Designing a minibinder against a sporulation protein from Eubacteriales

An exposed β-strand poses a chemical problem: its backbone offers hydrogen bonds to a partner, but water can satisfy them too. A binder has to replace that water while accommodating the oily and charged side chains nearby. The target here, a sporulation protein from Eubacteriales, presents two such strands flanked by loops.

Target sequence: MEFAEIPKDVLPGLSVLTVTGNVELTLENYRGILEYTGELVRVQVKGGQLKVTGEHLMISYYTNDEMKMTGWIRDIEYHCSE

Starting minibinder, 69 residues: QELLVIIRDTRQDDFDLVVPAKAFRLVIDPENNRYHPVAVLDDDGLPVRIRKRGNRLTIRFEDADDDDD

A model of the two together, with the target as the first chain:
Amino acid sequence: MEFAEIPKDVLPGLSVLTVTGNVELTLENYRGILEYTGELVRVQVKGGQLKVTGEHLMISYYTNDEMKMTGWIRDIEYHCSE
Amino acid sequence: QELLVIIRDTRQDDFDLVVPAKAFRLVIDPENNRYHPVAVLDDDGLPVRIRKRGNRLTIRFEDADDDDD
């Protein structure tokens, strides 16, 4: 089975979410952090918002176009606002 | 031991999947209403529910490995 490596053909500006277990999340090409608490992190991305809920959420670092958070992740929701 | 499963062809169609995954990657492409989830499956991976309904995609970690029958 061939591994689908989406980054090869990903258009510039598309958001890429990578989650390891339920404890680590990185997000590439985000636009801004809208809410940040230990239980909820809401991030503006192209086309909508990404909502991460859980416990002990902490943004480990962020740059102009990449962020990483850790904690206990329960739900991740993306809603396209068009 | 790790198994790789590619979840392809998620454009347009709604879906609801539960898979055991150690990690996953999602590319968000709102102009094409497409999502390319790629999961690294493992027998010991956490149960992950990936659900798309219209313009909303949700991912929930269902940690129920400890249920006794």
């Amino acid at each position: 089975m061939e591994f689908a490596e989406i980054p090869k053909d990903v258009l510039p500006g598309l958001s890429v979410l990578t989650v390891t277990g339920n404890v680590e999340l990185t997000l590439e090409n985000y636009r801004g952090i809208l809410e940040y608490t230990g239980e909820l992190v809401r991030v503006q991305v192209k086309g909508g918002q990404l909502k991460v809920t859980g416990e002990h959420l902490m943004i480990s670092y962020y740059t102009n176009d990449e962020m990483k958070m850790t904690g206990w992740i329960r739900d991740i929701e993306y809603h396209c606002s068009e | 031991q790790e198994l790789l499963v590619i979840i392809r062809d998620t454009r347009q169609d709604d879906f609801d999947l539960v898979v055991p995954a150690k990690a996953f990657r999602l590319v968000i492409d709102p102009e094409n209403n497409r999502y390319h989830p790629v999961a690294v499956l493992d027998d010991d991976g956490l149960p992950v529910r990936i659900r798309k309904r219209g313009n909303r995609l949700t991912i929930r970690f269902e940690d129920a490995d400890d249920d006794d029958d």

All structures here are computed, and every effect on binding is a prediction rather than a measurement.

At the start, binder strand 2 pairs with the target from Ser15 to Gly21, while strand 5 and the loop before it pair with the target from Arg74 to Cys80. Each step makes one or two swaps in the incumbent, the best design so far, and is judged against it. Residues belong to the binder unless marked as the target's.

Step 1. Problem: What do K22G in strand 2 and R60F in strand 5 do? Solution: They are expected to hurt greatly, leaving no reliable model of the complex. Lys22 shares a backbone hydrogen bond with target Gly21, and Arg60 forms a salt bridge with target Asp75. Glycine may loosen the strand, and phenylalanine cannot pair with a negative charge, so either swap could be responsible.

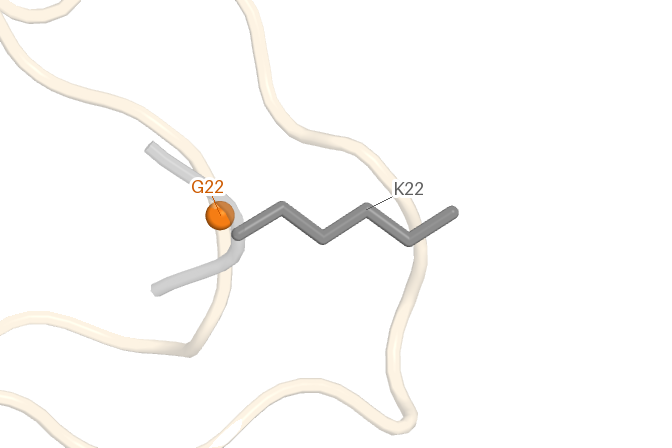
K22G, with no target residue near enough to draw; close-ups show old side chains in gray, new ones in orange and target residues in blue. Each close-up shows one of several predicted models, with close polar atoms joined by dashes; the text goes by what most predictions agree on, which may be fewer bonds.

Step 2. Problem: How about H36Y in strand 3 with D68N in the tail? Solution: Little change is expected, and the incumbent stays. Neither position keeps a steady hold on the target, before or after. Elsewhere, Ile28 gains contact with target Leu50 and Val40 with target Phe3, to no evident benefit.

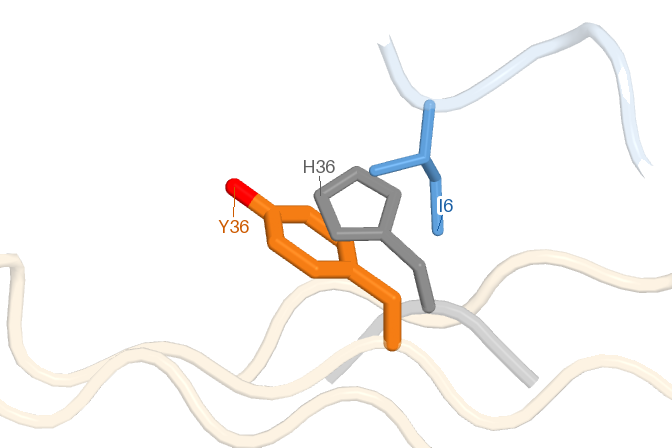
H36Y beside target Ile6.

Step 3. Problem: What follows from H36V and P37L, neighbours in strand 3? Solution: The pair is expected to help, and it becomes part of the incumbent. Val36 grazes target Ile6, position 37 still has no regular partner, and Arg56 stops resting against target Glu77. These contacts hardly explain the gain. Valine suits strands and replacing proline restores a backbone NH, so the strand may be better formed, though neither swap can be credited alone.

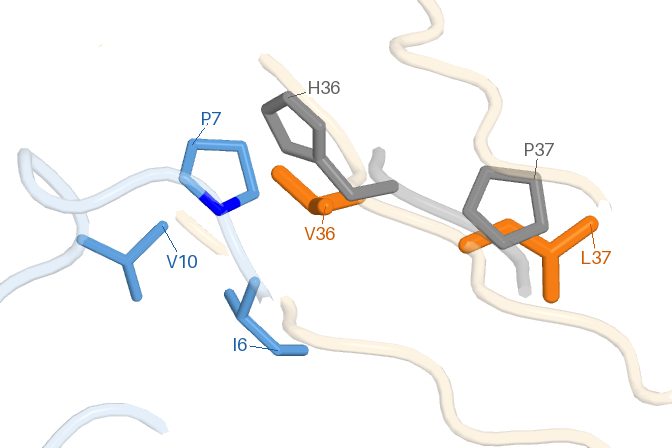
H36V and P37L with target Ile6, Pro7 and Val10.

Step 4. Problem: What happens with V36S in strand 3 and L57E in strand 5? Solution: This is expected to hurt badly, and no dependable binding arrangement emerges. Val36 only brushes target Ile6, whereas Leu57 pairs its backbone with target Tyr78. Glutamate may put a charge where strand pairing excludes water, although serine could also contribute.

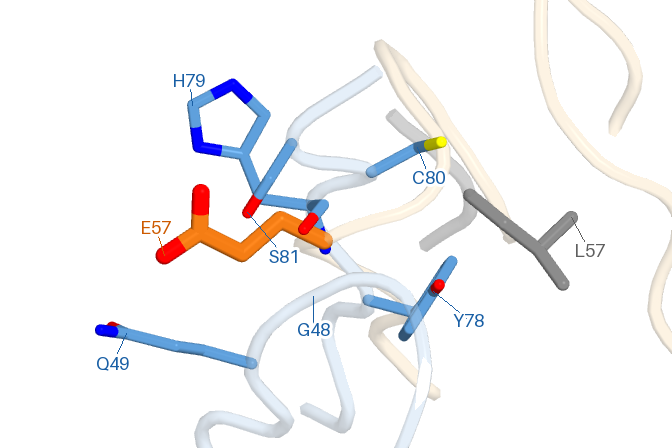
L57E overlaid on the incumbent's pose, near target Gln49, Tyr78, His79 and Cys80.

Step 5. Problem: And N55L, in the loop before strand 5, together with L57D? Solution: These too are expected to hurt greatly, with the binder's placement left uncertain. Asn55 hydrogen-bonds to target His79 and Cys80, and leucine has no polar side chain to offer them. Aspartate again brings charge to position 57 and is a poor strand former. Both are plausible causes.

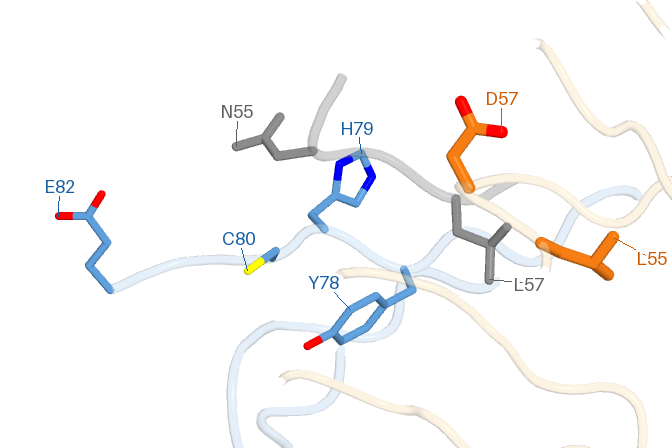
L57D and N55L with target Tyr78, His79, Cys80 and Glu82.

Step 6. Problem: How does the design respond to L46E and P47W in strand 4? Solution: The swaps are expected to hurt severely, and the complex cannot be modelled with confidence. Leu46 lies against target Gly21 and Asn22, while Pro47 has no lasting contact. Glutamate may be costly to shield from water there, or bulky tryptophan may disturb the fold.

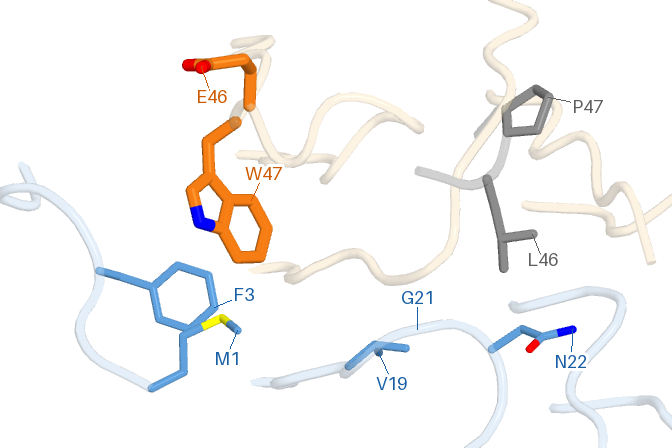
L46E and P47W overlaid on the incumbent's pose, near target Phe3, Val19, Gly21 and Asn22.

Step 7. Problem: What of R11D in a loop and Y35V in strand 3? Solution: Predicted binding is about the same, so neither is kept. Position 11 stays out of contact, and Val35 rests against target Tyr78 as Tyr35 does. That contact apparently needs no aromatic ring from the binder.

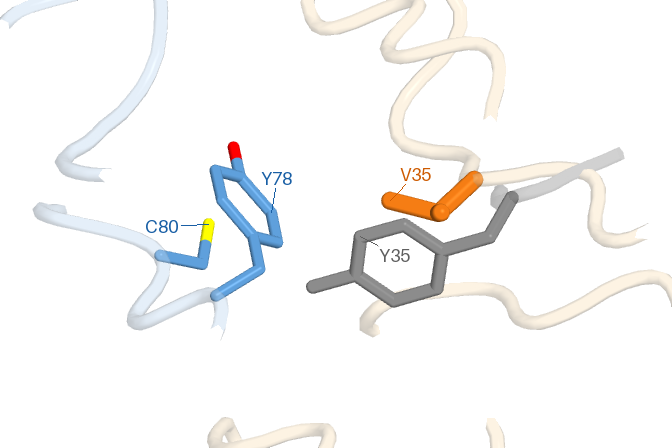
Y35V with target Tyr78 and Cys80.

Step 8. Problem: What does I59Y do by itself in strand 5? Solution: It is expected to hurt greatly, and the binder finds no convincing position. Ile59 makes a backbone hydrogen bond with target Ile76. Tyrosine could in principle make the same bond, which suggests that its larger, polar-tipped side chain fits poorly.

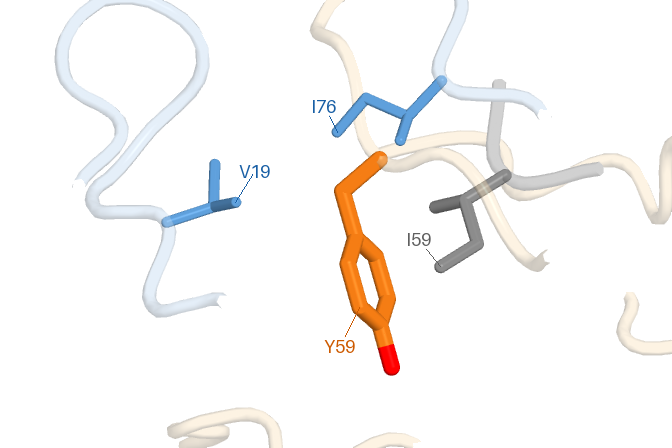
I59Y overlaid on the incumbent's pose, with target Val19 and Ile76.

Step 9. Problem: Further along strand 5, what is the effect of F61N? Solution: This swap is expected to hurt badly, yielding no trustworthy complex. Phe61 nestles against target Val19, Gly21, Asn22 and Ile73, and its backbone bonds to target Arg74. The ring thus links both target strands, a surface that small, polar asparagine probably cannot cover.

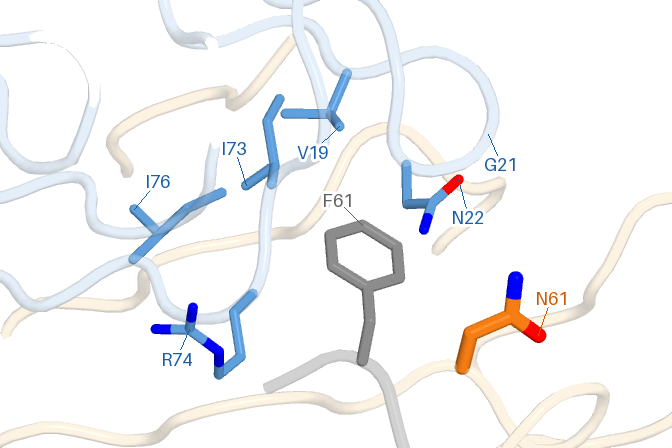
F61N overlaid on the incumbent's pose, among target Val19, Gly21, Asn22, Ile73 and Arg74.

Step 10. Problem: What if P30E, in the loop after strand 2, accompanies I59E? Solution: Together they are expected to hurt greatly, and the binding geometry becomes uncertain. Pro30 leans on target Lys46 and Gly47, and Ile59 pairs with target Ile76. As with tyrosine, glutamate may fail because position 59 prefers a compact nonpolar group, but losing the loop's rigid proline could matter too.

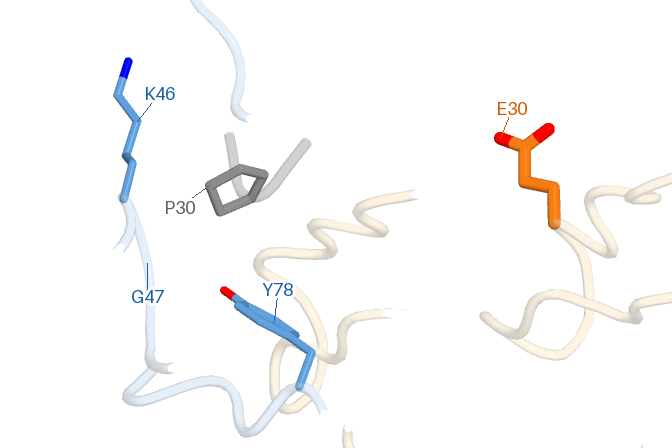
P30E overlaid on the incumbent's pose, with target Lys46, Gly47 and Tyr78.

Step 11. Problem: How do N55Y and R56N fare at the entrance to strand 5? Solution: They are expected to hurt a great deal. Tyr55 keeps the backbone pairing with target Cys80 but loses asparagine's other hydrogen bonds, to that residue and target His79. Asn56 bonds to that histidine instead, but arginine's salt bridge to target Glu77 is gone. Packing also rearranges around Leu3, Leu46 and Phe61. The lost polar contacts are a likely cause.

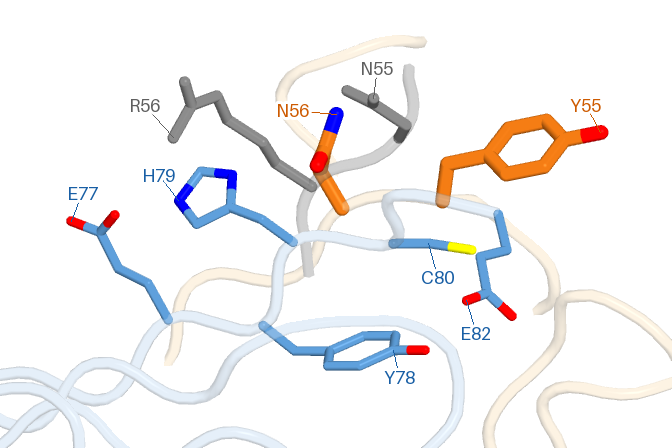
N55Y and R56N with target Glu77, His79 and Cys80.

Step 12. Problem: What comes of V38S and V40I in strand 3? Solution: They are expected to be roughly neutral, and the incumbent stands. Val38 contacts target Ile6, whereas Ser38 only skims target Phe3. Ile40 keeps valine's contact with target Phe3 and adds target Glu2. This region may be tolerant, or the effects may cancel.

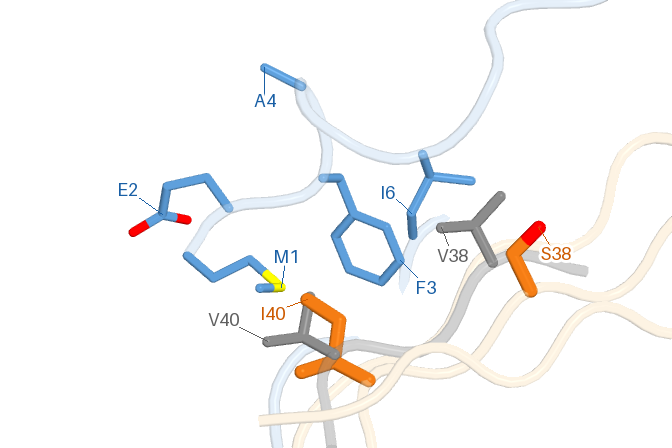
V40I and V38S with target Glu2, Phe3 and Ile6.

Step 13. Problem: What does the loop swap N55K do alone? Solution: It is expected to hurt greatly. Lys55 retains the backbone bond to target Cys80 and reaches target Glu82, but asparagine's other hydrogen bonds vanish. The binder shifts, and Arg56 leaves target His79. A long polar side chain seems no substitute for the short amide.

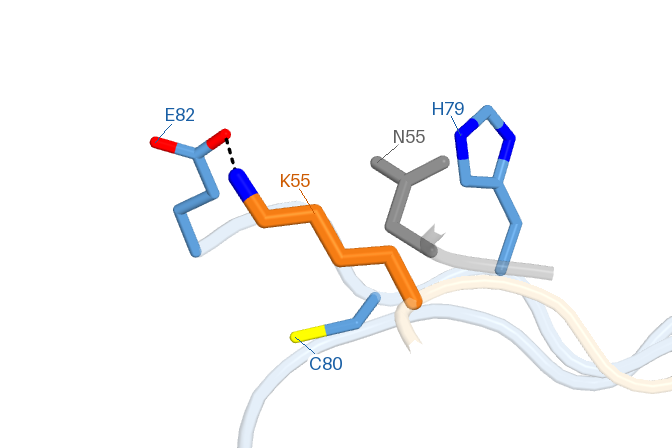
N55K with target His79, Cys80 and Glu82.

Step 14. Problem: What about N33R in strand 3? Solution: This is expected to help, and it joins the incumbent. Asn33 has no steady partner, while Arg33 just reaches target Glu82. Attraction between opposite charges is a reasonable guess, but so faint a contact leaves the explanation uncertain.

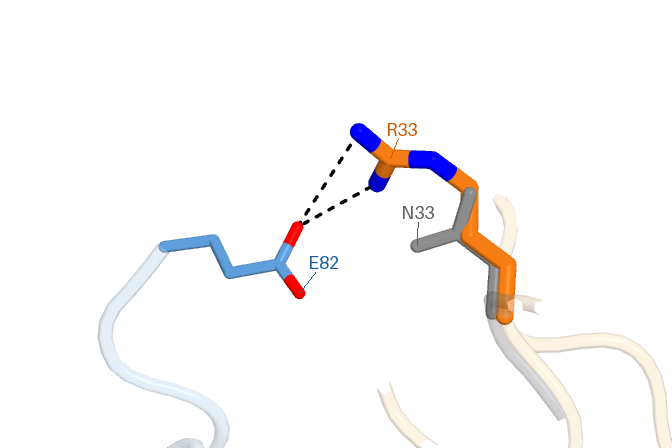
N33R beside target Glu82.

Step 15. Problem: How do V27L in strand 2 and V36Y in strand 3 compare with the incumbent? Solution: No real difference is expected, and they are dropped. Leu27 keeps valine's contacts with target Leu14 and Val16 and adds target Ile6 and Lys8. Position 36 trades target Pro7 for target Ile6, and Arg56 settles against target Glu77. Touching more residues need not improve predicted binding.

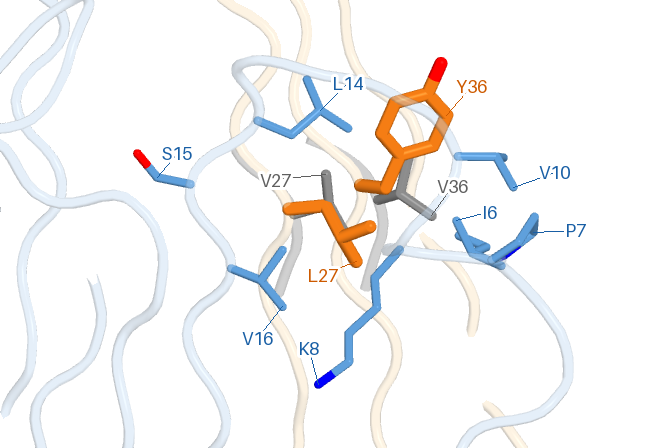
V27L and V36Y with target Ile6, Pro7, Lys8, Leu14 and Val16.

Step 16. Problem: What happens with N55G in the loop before strand 5? Solution: Glycine is expected to hurt severely. The hydrogen bonds from Asn55 to target His79 and Cys80 give way to glancing contacts with those residues and target Tyr78, and the binder moves. Since leucine, tyrosine and lysine also appear in much poorer designs, the asparagine amide probably holds this end in place.

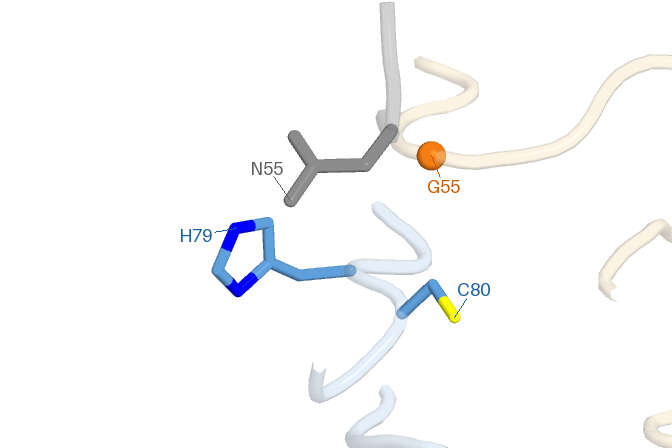
N55G with target His79 and Cys80.

Step 17. Problem: What does I7P do in strand 1? Solution: It is expected to hurt. Neither residue engages the target directly. Gln1 gains contacts with target Glu2, Phe3 and Ala4, but Asn55 loses its hydrogen bond to target His79. Proline may distort the binder's sheet and so disturb the interface from a distance.

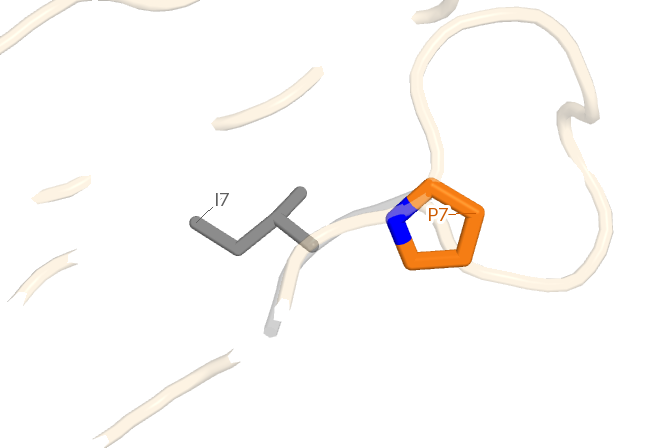
I7P, with the old binder overlaid on the new pose and no target residue near enough to draw.

Step 18. Problem: What is the effect of V40K in strand 3? Solution: It is expected neither to help nor to hurt appreciably, and it is not kept. Val40 lightly touches target Phe3, while Lys40 lies along target Met1 and Phe3 and hydrogen-bonds to the backbone of target Glu2. This end of the target may be too mobile to reward extra contact.

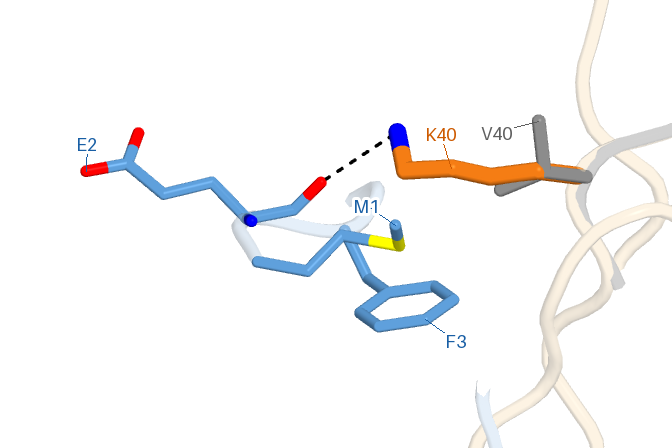
V40K with target Met1, Glu2 and Phe3.

Step 19. Problem: What do R25V and I28Y do in strand 2? Solution: They are expected to hurt greatly, with no clear way for the binder to sit. Arg25 lies over target Phe3 and Val16 and hydrogen-bonds to target Thr18. Ile28 pairs its backbone with target Ser15 and touches target Tyr78. Valine lacks arginine's reach and polar tip, and tyrosine may crowd its neighbours, but the two effects cannot be separated.

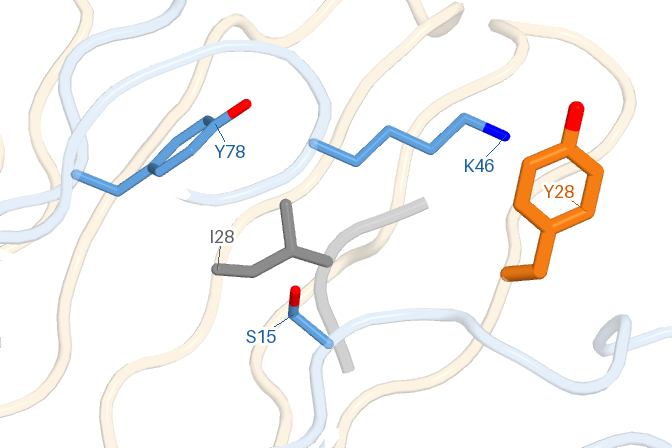
I28Y overlaid on the incumbent's pose, with target Ser15, Lys46 and Tyr78.

The best design is the incumbent from step 14, carrying N33R, H36V and P37L. It is predicted to be far better than the start, and its interface is modelled with confidence.

Final sequence: QELLVIIRDTRQDDFDLVVPAKAFRLVIDPENRRYVLVAVLDDDGLPVRIRKRGNRLTIRFEDADDDDD

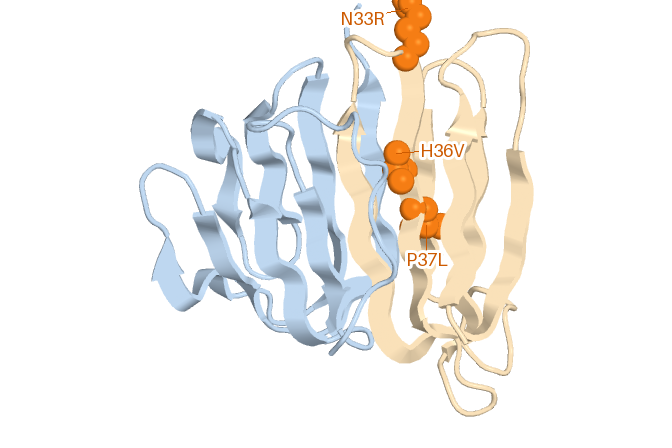
The final complex, with the target in pale blue, the binder in pale orange and side chains that differ from the start as orange spheres.

The predictions favor a binder that pairs with both target strands, through the backbones of residues 22, 24, 26 and 28 on one side and 55, 57, 59 and 61 on the other. Single swaps support a short amide at Asn55, a compact nonpolar group at Ile59 and an aromatic ring at Phe61. Paired swaps suggest, less firmly, keeping nonpolar Ile28, Leu46 and Leu57, along with Arg25, Arg56 and Arg60 opposite target Thr18, Glu77 and Asp75, respectively.

In strand 3, the predictions favor Arg33 near target Glu82 and the combination of Val36 with Leu37, while extra contact with the target's N-terminal segment brings no clear gain. They argue against acidic residues at positions 57 and 59, tyrosine at 59, proline at 7, and every replacement tried for Asn55.